User: How does a nanobody grip a surface where greasy side chains lie among charged loops, and where covering a polar group means taking away its water? My target is a bacterial HicA family toxin from a type II toxin-antitoxin system.

Target sequence: MPKLPVISGQEAARVLERAGFDRLNRKQRGKGSHLLLVRHDPTKLITIPDHRELAPGTLRAIIRQADLSVDRFVELLRG

Starting nanobody: EVQLVESGGGLVQPGGSLRLSCAASRFTDNIVLMYWVRQAPGKGLEWVSEIQVDTGETKYPDSVKGRFTISRDNAKNTLYLQMNSLRPEDTAVYYCAAPGLVPRVGDFLRYREYRGQGTLVTVSS

Predicted complex (target, then binder):
Amino acid sequence: MPKLPVISGQEAARVLERAGFDRLNRKQRGKGSHLLLVRHDPTKLITIPDHRELAPGTLRAIIRQADLSVDRFVELLRG
Amino acid sequence: EVQLVESGGGLVQPGGSLRLSCAASRFTDNIVLMYWVRQAPGKGLEWVSEIQVDTGETKYPDSVKGRFTISRDNAKNTLYLQMNSLRPEDTAVYYCAAPGLVPRVGDFLRYREYRGQGTLVTVSS
């Protein structure tokens, strides 16, 4: 079922790690906490707000930036 | 607003060494990562090293691991790539690059990619 899941920023970051992104260790600067992930060839930097529940539009944007389909994202989420 | 300028390229024999420099007009606190990529003739861009700004952690692909070392000198706003045991397949234009975070209204930080003009490294007998 390809419906958009309801998940946290941390859960979304784990999915991106399974998709080949590496998490950056950065001191938080400014308001709010953000998770940073990078993948090379080509280089892509994705930011994820560290919320307990991501807004649907935010999650959809993350999936698009990662060059994933919703189906592929859900597949990686479930393991 | 950030300008990157590479230098130090040239002609070197196999087994030789070169150190590339990347002068930045400034290091700003919105730069989270700095890295080197290269483009061999007729090929796409290949990532060859990175350094995380806050931790100093470095990473390399297997193709250059053990031969290339990335480093920074914050006082001089300069990124370096030390290349040892050079091989003909290392021949390429080398670019330094950095994503700079740009604030945005809403949930996201966005980024702008800064990249220099490149410096040519030729490894040949």

Advisor: The problem is to match shape and polarity together. Every structure and outcome here is a computed view of the interface, not a laboratory measurement. Each candidate is compared with the template, meaning the best design so far. Changes are always in the binder, and numbering runs sequentially along each chain rather than by an antibody scheme.

User: Glu57 in the binder's CDR2 loop hydrogen-bonds to target Asn25. Is Glu57Thr predicted to make a weaker binder?

Advisor: Not weaker, just about equivalent in the prediction, so the template stays. Threonine finds no steady partner, which suggests that this hydrogen bond is dispensable.

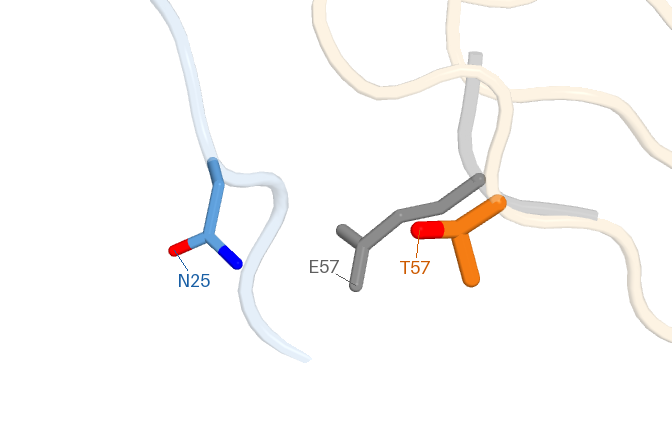
Glu57Thr beside target Asn25, with the old side chain gray, the new one orange and the target blue. These views use one predicted model apiece and draw its polar contacts as dashes; the text goes by what most predictions agree on, which may be fewer bonds.

User: Binder Glu50 in CDR2 hydrogen-bonds to target His40, while Phe108 in CDR3 rests against the target's helical Thr58, Ala61 and Ile62. Is Glu50Tyr/Phe108Ser harmful or helpful?

Advisor: Harmful, as modelled. Tyr50 bonds to target Asp22 and meets Val38, while Ser108 only grazes target His34 and Thr47. Uncovering the helix and abandoning His40 could both contribute.

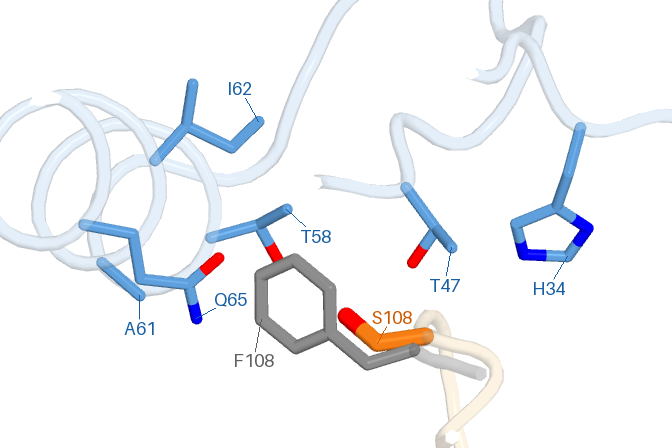
Phe108Ser with target His34, Thr47, Thr58, Ala61, Ile62 and Gln65.

User: Lys59 in CDR2 forms a salt bridge with target Asp22. Asp107 in CDR3 hydrogen-bonds to target Thr58 and, through its backbone, His34. Is Lys59Asn/Asp107Met an improvement?

Advisor: No, it's a large predicted step backward. The candidate has no reliable placement, so its contacts are unknown. Removing both a charge pair and a polar side-chain bond is a plausible cause.

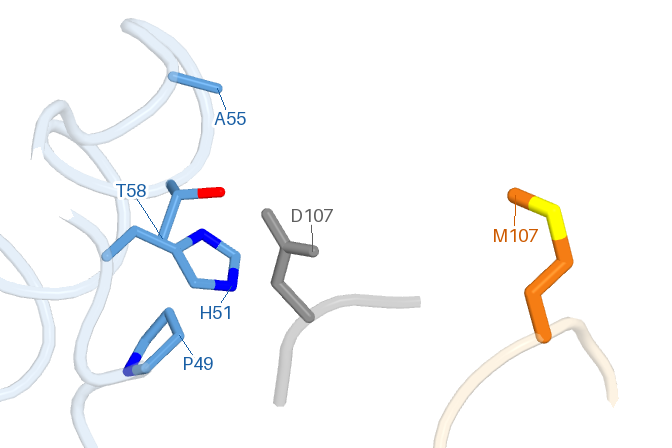
Asp107Met overlaid on the template's pose, with target Pro49, His51, Ala55 and Thr58.

User: Near that same Asp107, binder Leu109 lies against target His34 and Thr47, and its backbone bonds to Thr47. Is Asp107Thr/Leu109Ala predicted to bind less well?

Advisor: Yes, weaker binding is predicted. Both positions keep their backbone bonds, but the leucine packing and the bond to target Thr58 vanish. The side chains apparently supply something that backbone pairing alone cannot.

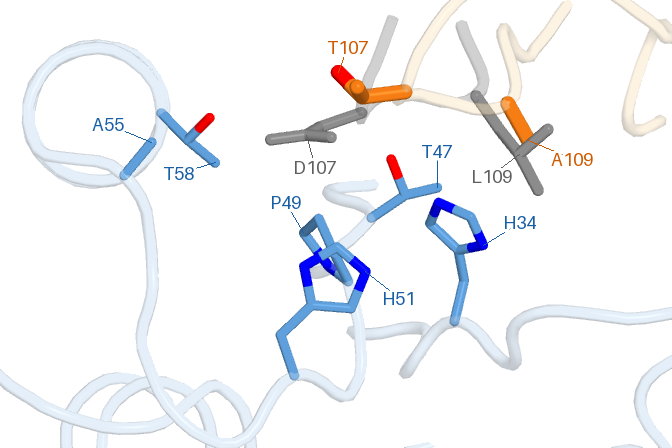
Asp107Thr/Leu109Ala with target His34, Thr47, Pro49 and Thr58.

User: Gln52 in CDR2 touches target Leu24 and hydrogen-bonds to the backbone of Asn25. Evaluate the effect of Gln52Val on computed affinity.

Advisor: Predicted affinity decreases, and the binding geometry becomes uncertain. Glutamine probably suits this spot because it offers both reach and a polar tip. Short, branched valine offers neither.

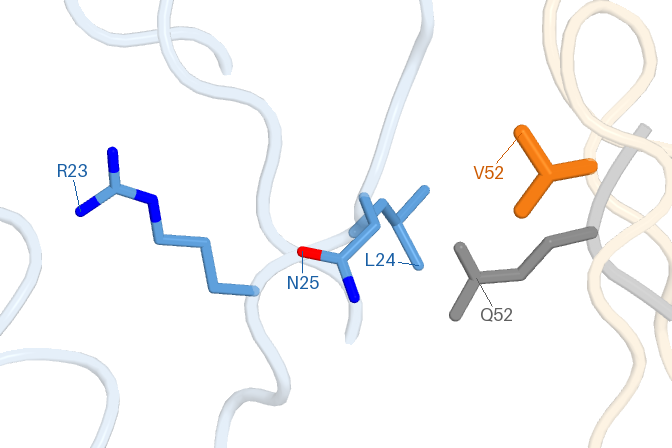
Gln52Val with target Arg23, Leu24 and Asn25.

User: Neither Val53 in CDR2 nor Gly100 in CDR3 touches the target consistently. Is predicted binding enhanced by Val53Pro/Gly100Glu?

Advisor: Yes, computed binding is enhanced, and this becomes the template. Neither new residue makes steady contact, although binder Leu101 now meets target Leu36. Both changes restrict backbone freedom and might settle the loops, but the contacts don't establish the cause.

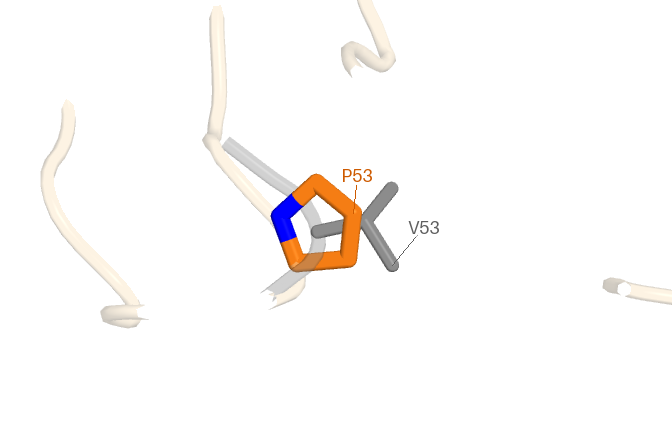
Val53Pro, with no target residue close enough to draw.

User: Pro99 in CDR3 sits against target Leu45. Is Pro99Leu expected to weaken the binder?

Advisor: It is predicted to be stronger, in fact, and Leu99 joins the template. Leucine reaches target Thr43, and binder Tyr35 gains contact with target His40. A longer nonpolar side chain may fill this space better, even though binder Glu50 now lies near the like-charged target Asp22.

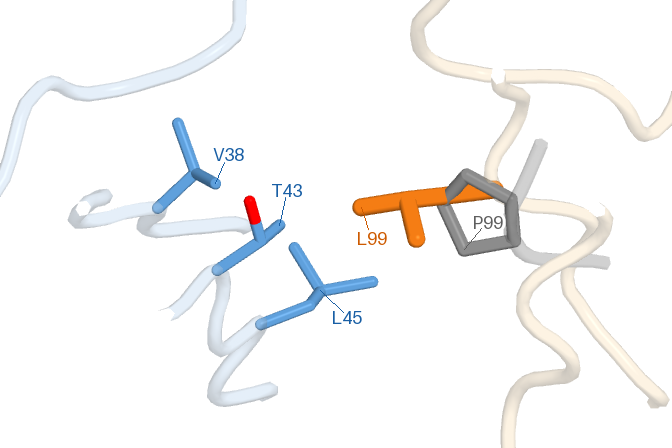
Pro99Leu with target Val38, Thr43 and Leu45.

User: In this template, Asn30 in CDR1 hydrogen-bonds to target Arg26. Does Asn30Asp hurt or help?

Advisor: Neither, by the prediction, so Asn30 stays. Aspartate makes a salt bridge to that arginine, while binder Asp107 loses its bond to target Thr58. The new charge pair may barely repay the cost of shedding water.

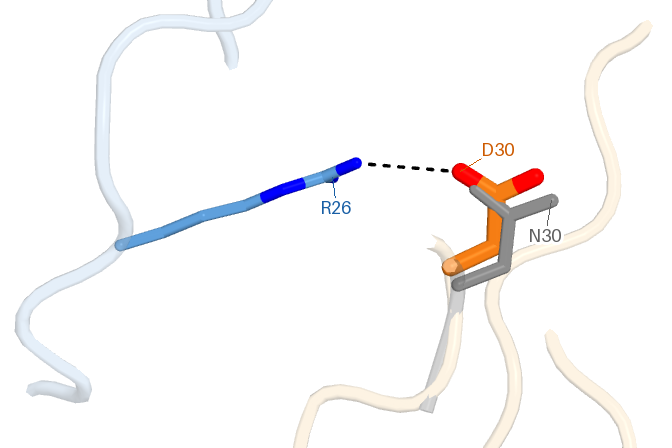
Asn30Asp with target Arg26.

User: Binder Glu50 bonds to target His40 but sits near target Asp22, the salt-bridge partner of binder Lys59. Does Glu50Met/Lys59Leu improve on the template?

Advisor: No, it's a step backward in the model. Met50 and Leu59 merely brush the target, and binder Trp47 also loses its hydrogen bond to target His40. Relieving the charge repulsion seems not to compensate for dismantling this polar network.

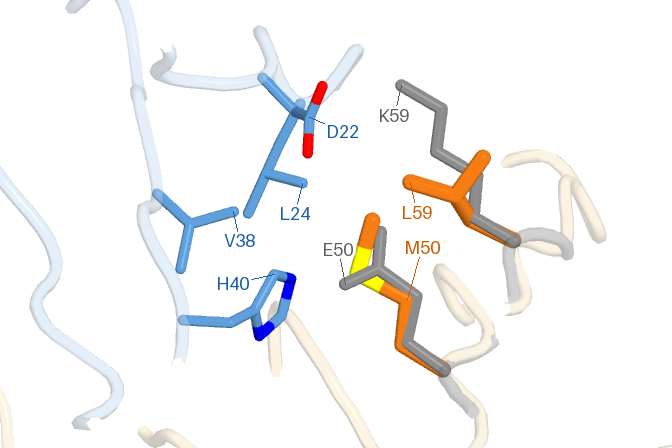
Glu50Met/Lys59Leu with target Asp22, Leu24, Val38 and His40.

User: In CDR1, Val32 nestles against target Leu24, Arg26 and Leu36, and its neighbor Leu33 against target Leu24 and Val38. Is Val32Asp/Leu33Ser expected to bind less well?

Advisor: Yes, far weaker binding is expected, and no dependable arrangement emerges. This target patch is largely hydrophobic, so it probably offers little to a charged aspartate or a small, polar serine.

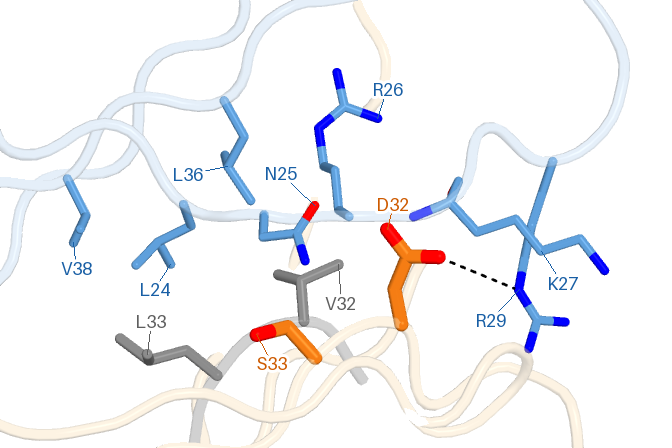
Val32Asp/Leu33Ser with target Leu24, Arg26, Leu36 and Val38.

User: Asp29 in CDR1 skims target Arg26. Tyr111 in CDR3 leans on target Leu45 and hydrogen-bonds to its backbone. What does Asp29Tyr/Tyr111Phe do to predicted affinity?

Advisor: Computed affinity decreases sharply. Tyr29 still only skims the arginine, and Phe111 keeps the packing but lacks the hydroxyl for the bond. Binder Leu33 also leaves target Val38. That hydroxyl may help position the nanobody, though the paired change prevents assigning blame.

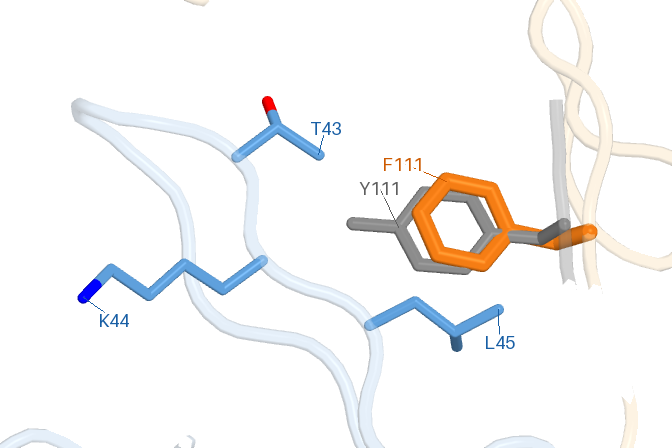
Tyr111Phe with target Thr43, Lys44 and Leu45.

User: Binder Asp29 has just that light touch on target Arg26, and Pro103 in CDR3 has no steady partner. Does Asp29Phe/Pro103Gly enhance modelled binding?

Advisor: Yes, predicted binding is enhanced, and both changes enter the template. Phe29 lies against target Arg29, binder Asp107 adds packing with target Thr58, and binder Leu101 eases off target Leu36. Aromatic rings often pair well with arginine, but Gly103, though without steady contact, could also help by relaxing its loop.

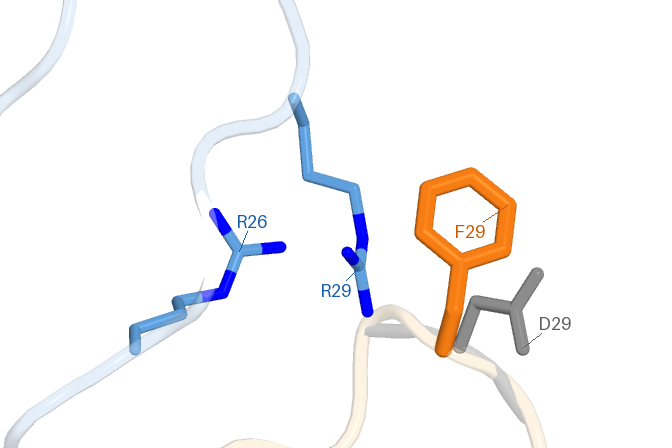
Asp29Phe with target Arg26 and Arg29.

User: Tyr35 in CDR1 contacts target His40 and Thr43. Can you tell me whether Tyr35Trp is predicted to make a weaker binder?

Advisor: Yes, a weaker one, as modelled. Tryptophan keeps the same partners, but binder Trp47 loses its backbone bond to target Asp41, and binder Leu99 parts from target Thr43. The larger ring likely crowds its neighbors.

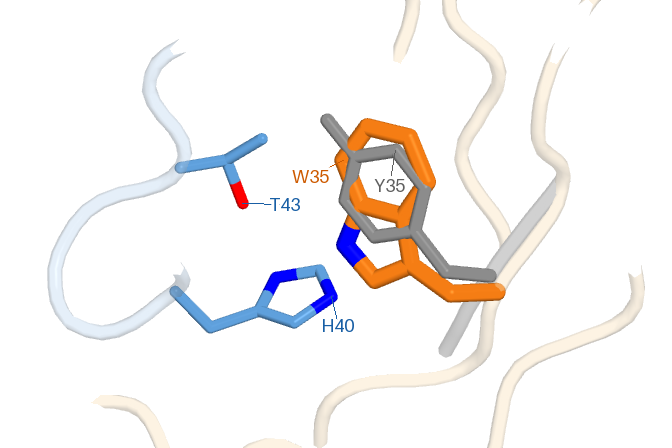
Tyr35Trp with target His40 and Thr43.

User: Binder Leu33 covers target Leu24 and Val38, while binder Gln52 meets target Leu24 and the Asn25 backbone. Is Leu33Met/Gln52Asp harmful or helpful?

Advisor: Harmful, according to the prediction. Met33 trades target Leu24 for His40, and Asp52 hardly reaches the target, losing the hydrogen bond. Like valine earlier, aspartate may be too short here, though methionine could share the cost.

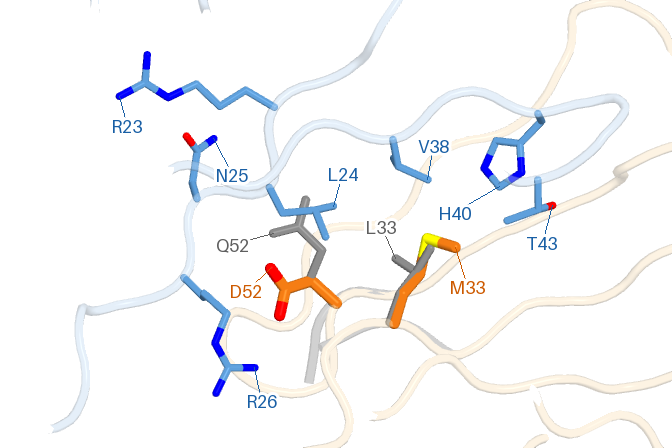
Leu33Met/Gln52Asp with target Leu24, Asn25, Val38 and His40.

User: Take binder Leu33 again, on target Leu24 and Val38, together with binder Asp107, bonded to target His34 and Thr58. Is Leu33Arg/Asp107Thr an improvement?

Advisor: No, the prediction is a long step backward, with no trustworthy geometry to inspect. Arginine would bring charge onto a greasy patch, a likely penalty. Thr107 also appears in an earlier unfavorable candidate, so it may contribute.

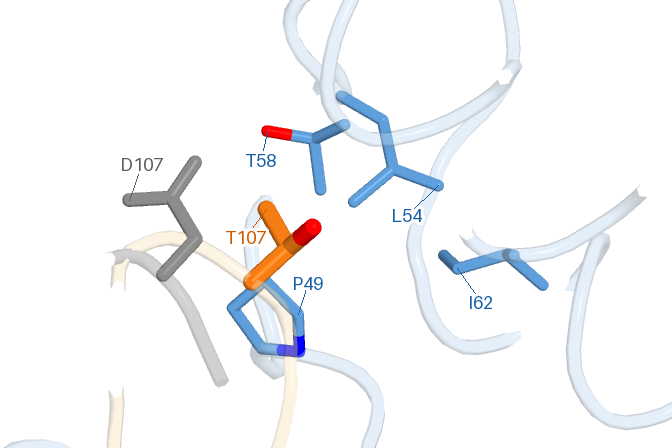
Asp107Thr overlaid on the template's pose, with target Pro49, Leu54, Thr58 and Ile62.

User: Binder Glu50 bonds to target His40, and binder Tyr111 to the backbone of target Leu45. Is poorer binding expected from Glu50Ser/Tyr111Met?

Advisor: Yes, weaker binding is predicted. Ser50 still bonds to the histidine, but binder Trp47 no longer does. Met111, like phenylalanine, touches the leucine without bonding to its backbone. Either loss could explain the decline.

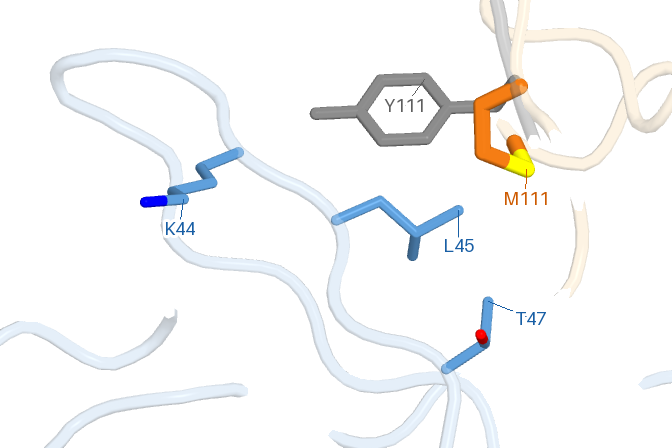
Tyr111Met with target Lys44, Leu45 and Thr47.

User: Asp54 in CDR2 lies along target Arg26 and Lys27, hydrogen-bonding with the latter. Evaluate the effect of Asp54Glu on computed affinity.

Advisor: There is no discernible effect on predicted affinity, and the template keeps Asp54. Glutamate retains the packing and the bond to the target Lys27 backbone, so this loop seems to accommodate either acid.

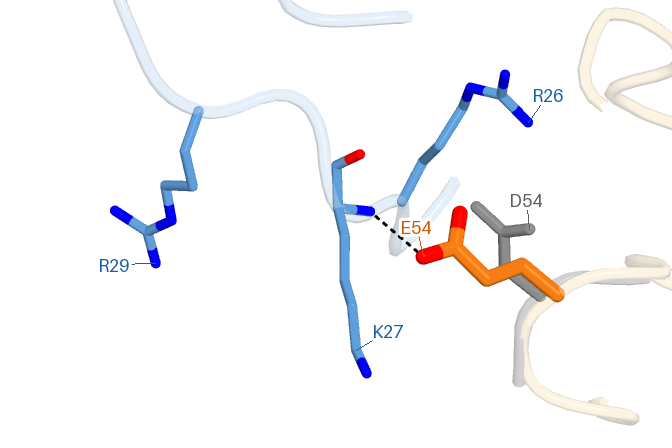
Asp54Glu with target Arg26, Lys27 and Arg29.

User: Leu101 in CDR3 makes only glancing contact with target Arg26, Leu36 and Leu45. Is predicted binding enhanced by Leu101Tyr?

Advisor: No, modelled binding is greatly diminished. Tyrosine finds no stable contact. Despite some added CDR3 packing elsewhere, binder Val32 and Leu33 lose target Leu24 and Val38, respectively, and binder Asp54 loses its bond to the target Lys27 backbone. The ring may not fit, disturbing the neighboring loops.

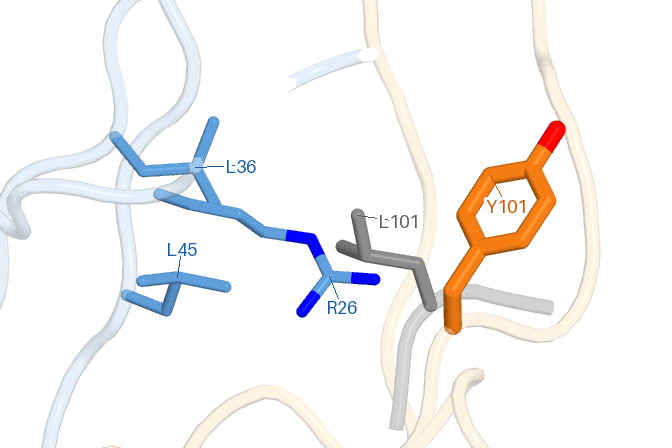
Leu101Tyr with target Arg26, Leu36 and Leu45.

User: Which design comes out best overall?

Advisor: The template carrying Asp29Phe/Val53Pro/Pro99Leu/Gly100Glu/Pro103Gly. It ranks far above the start, and its interface is predicted with confidence.

Its sequence: EVQLVESGGGLVQPGGSLRLSCAASRFTFNIVLMYWVRQAPGKGLEWVSEIQPDTGETKYPDSVKGRFTISRDNAKNTLYLQMNSLRPEDTAVYYCAALELVGRVGDFLRYREYRGQGTLVTVSS

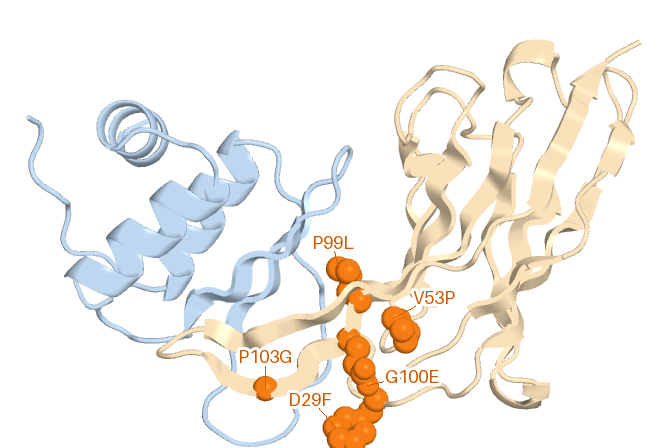
The whole final complex, with the target pale blue, the binder pale orange and side chains that differ from the start as orange spheres.

User: What does this target want from a binder?

Advisor: The predictions favor close-fitting nonpolar side chains interspersed with well-placed polar ones. Binder Val32 and Leu33 cover the target's Leu24, Leu36 and Val38 patch. In CDR3, Leu99 meets target Thr43 and Leu45, Phe108 covers the target helix, and Leu109 rests on target His34 and Thr47. Binder Phe29 adds a ring against target Arg29, while binder Pro53, Glu100 and Gly103 may act through loop shape.

The favored polar groups on the binder are Gln52, long enough to reach the target Asn25 backbone, and the Tyr111 hydroxyl at the target Leu45 backbone. Binder Glu50 and framework Trp47 hold target His40, Lys59 offers a positive charge to target Asp22, and Asp107 bonds to target Thr58. Either acid serves at binder position 54, and positions 30 and 57 tolerate the alternatives tried.

The predictions argue against putting charge on the hydrophobic patch, shrinking the CDR3 packing residues or stripping out those polar partners, although that evidence comes mostly from paired changes. The single changes warn most directly against valine at binder position 52 and extra bulk at 35 and 101, where tyrosine and leucine, respectively, are favored.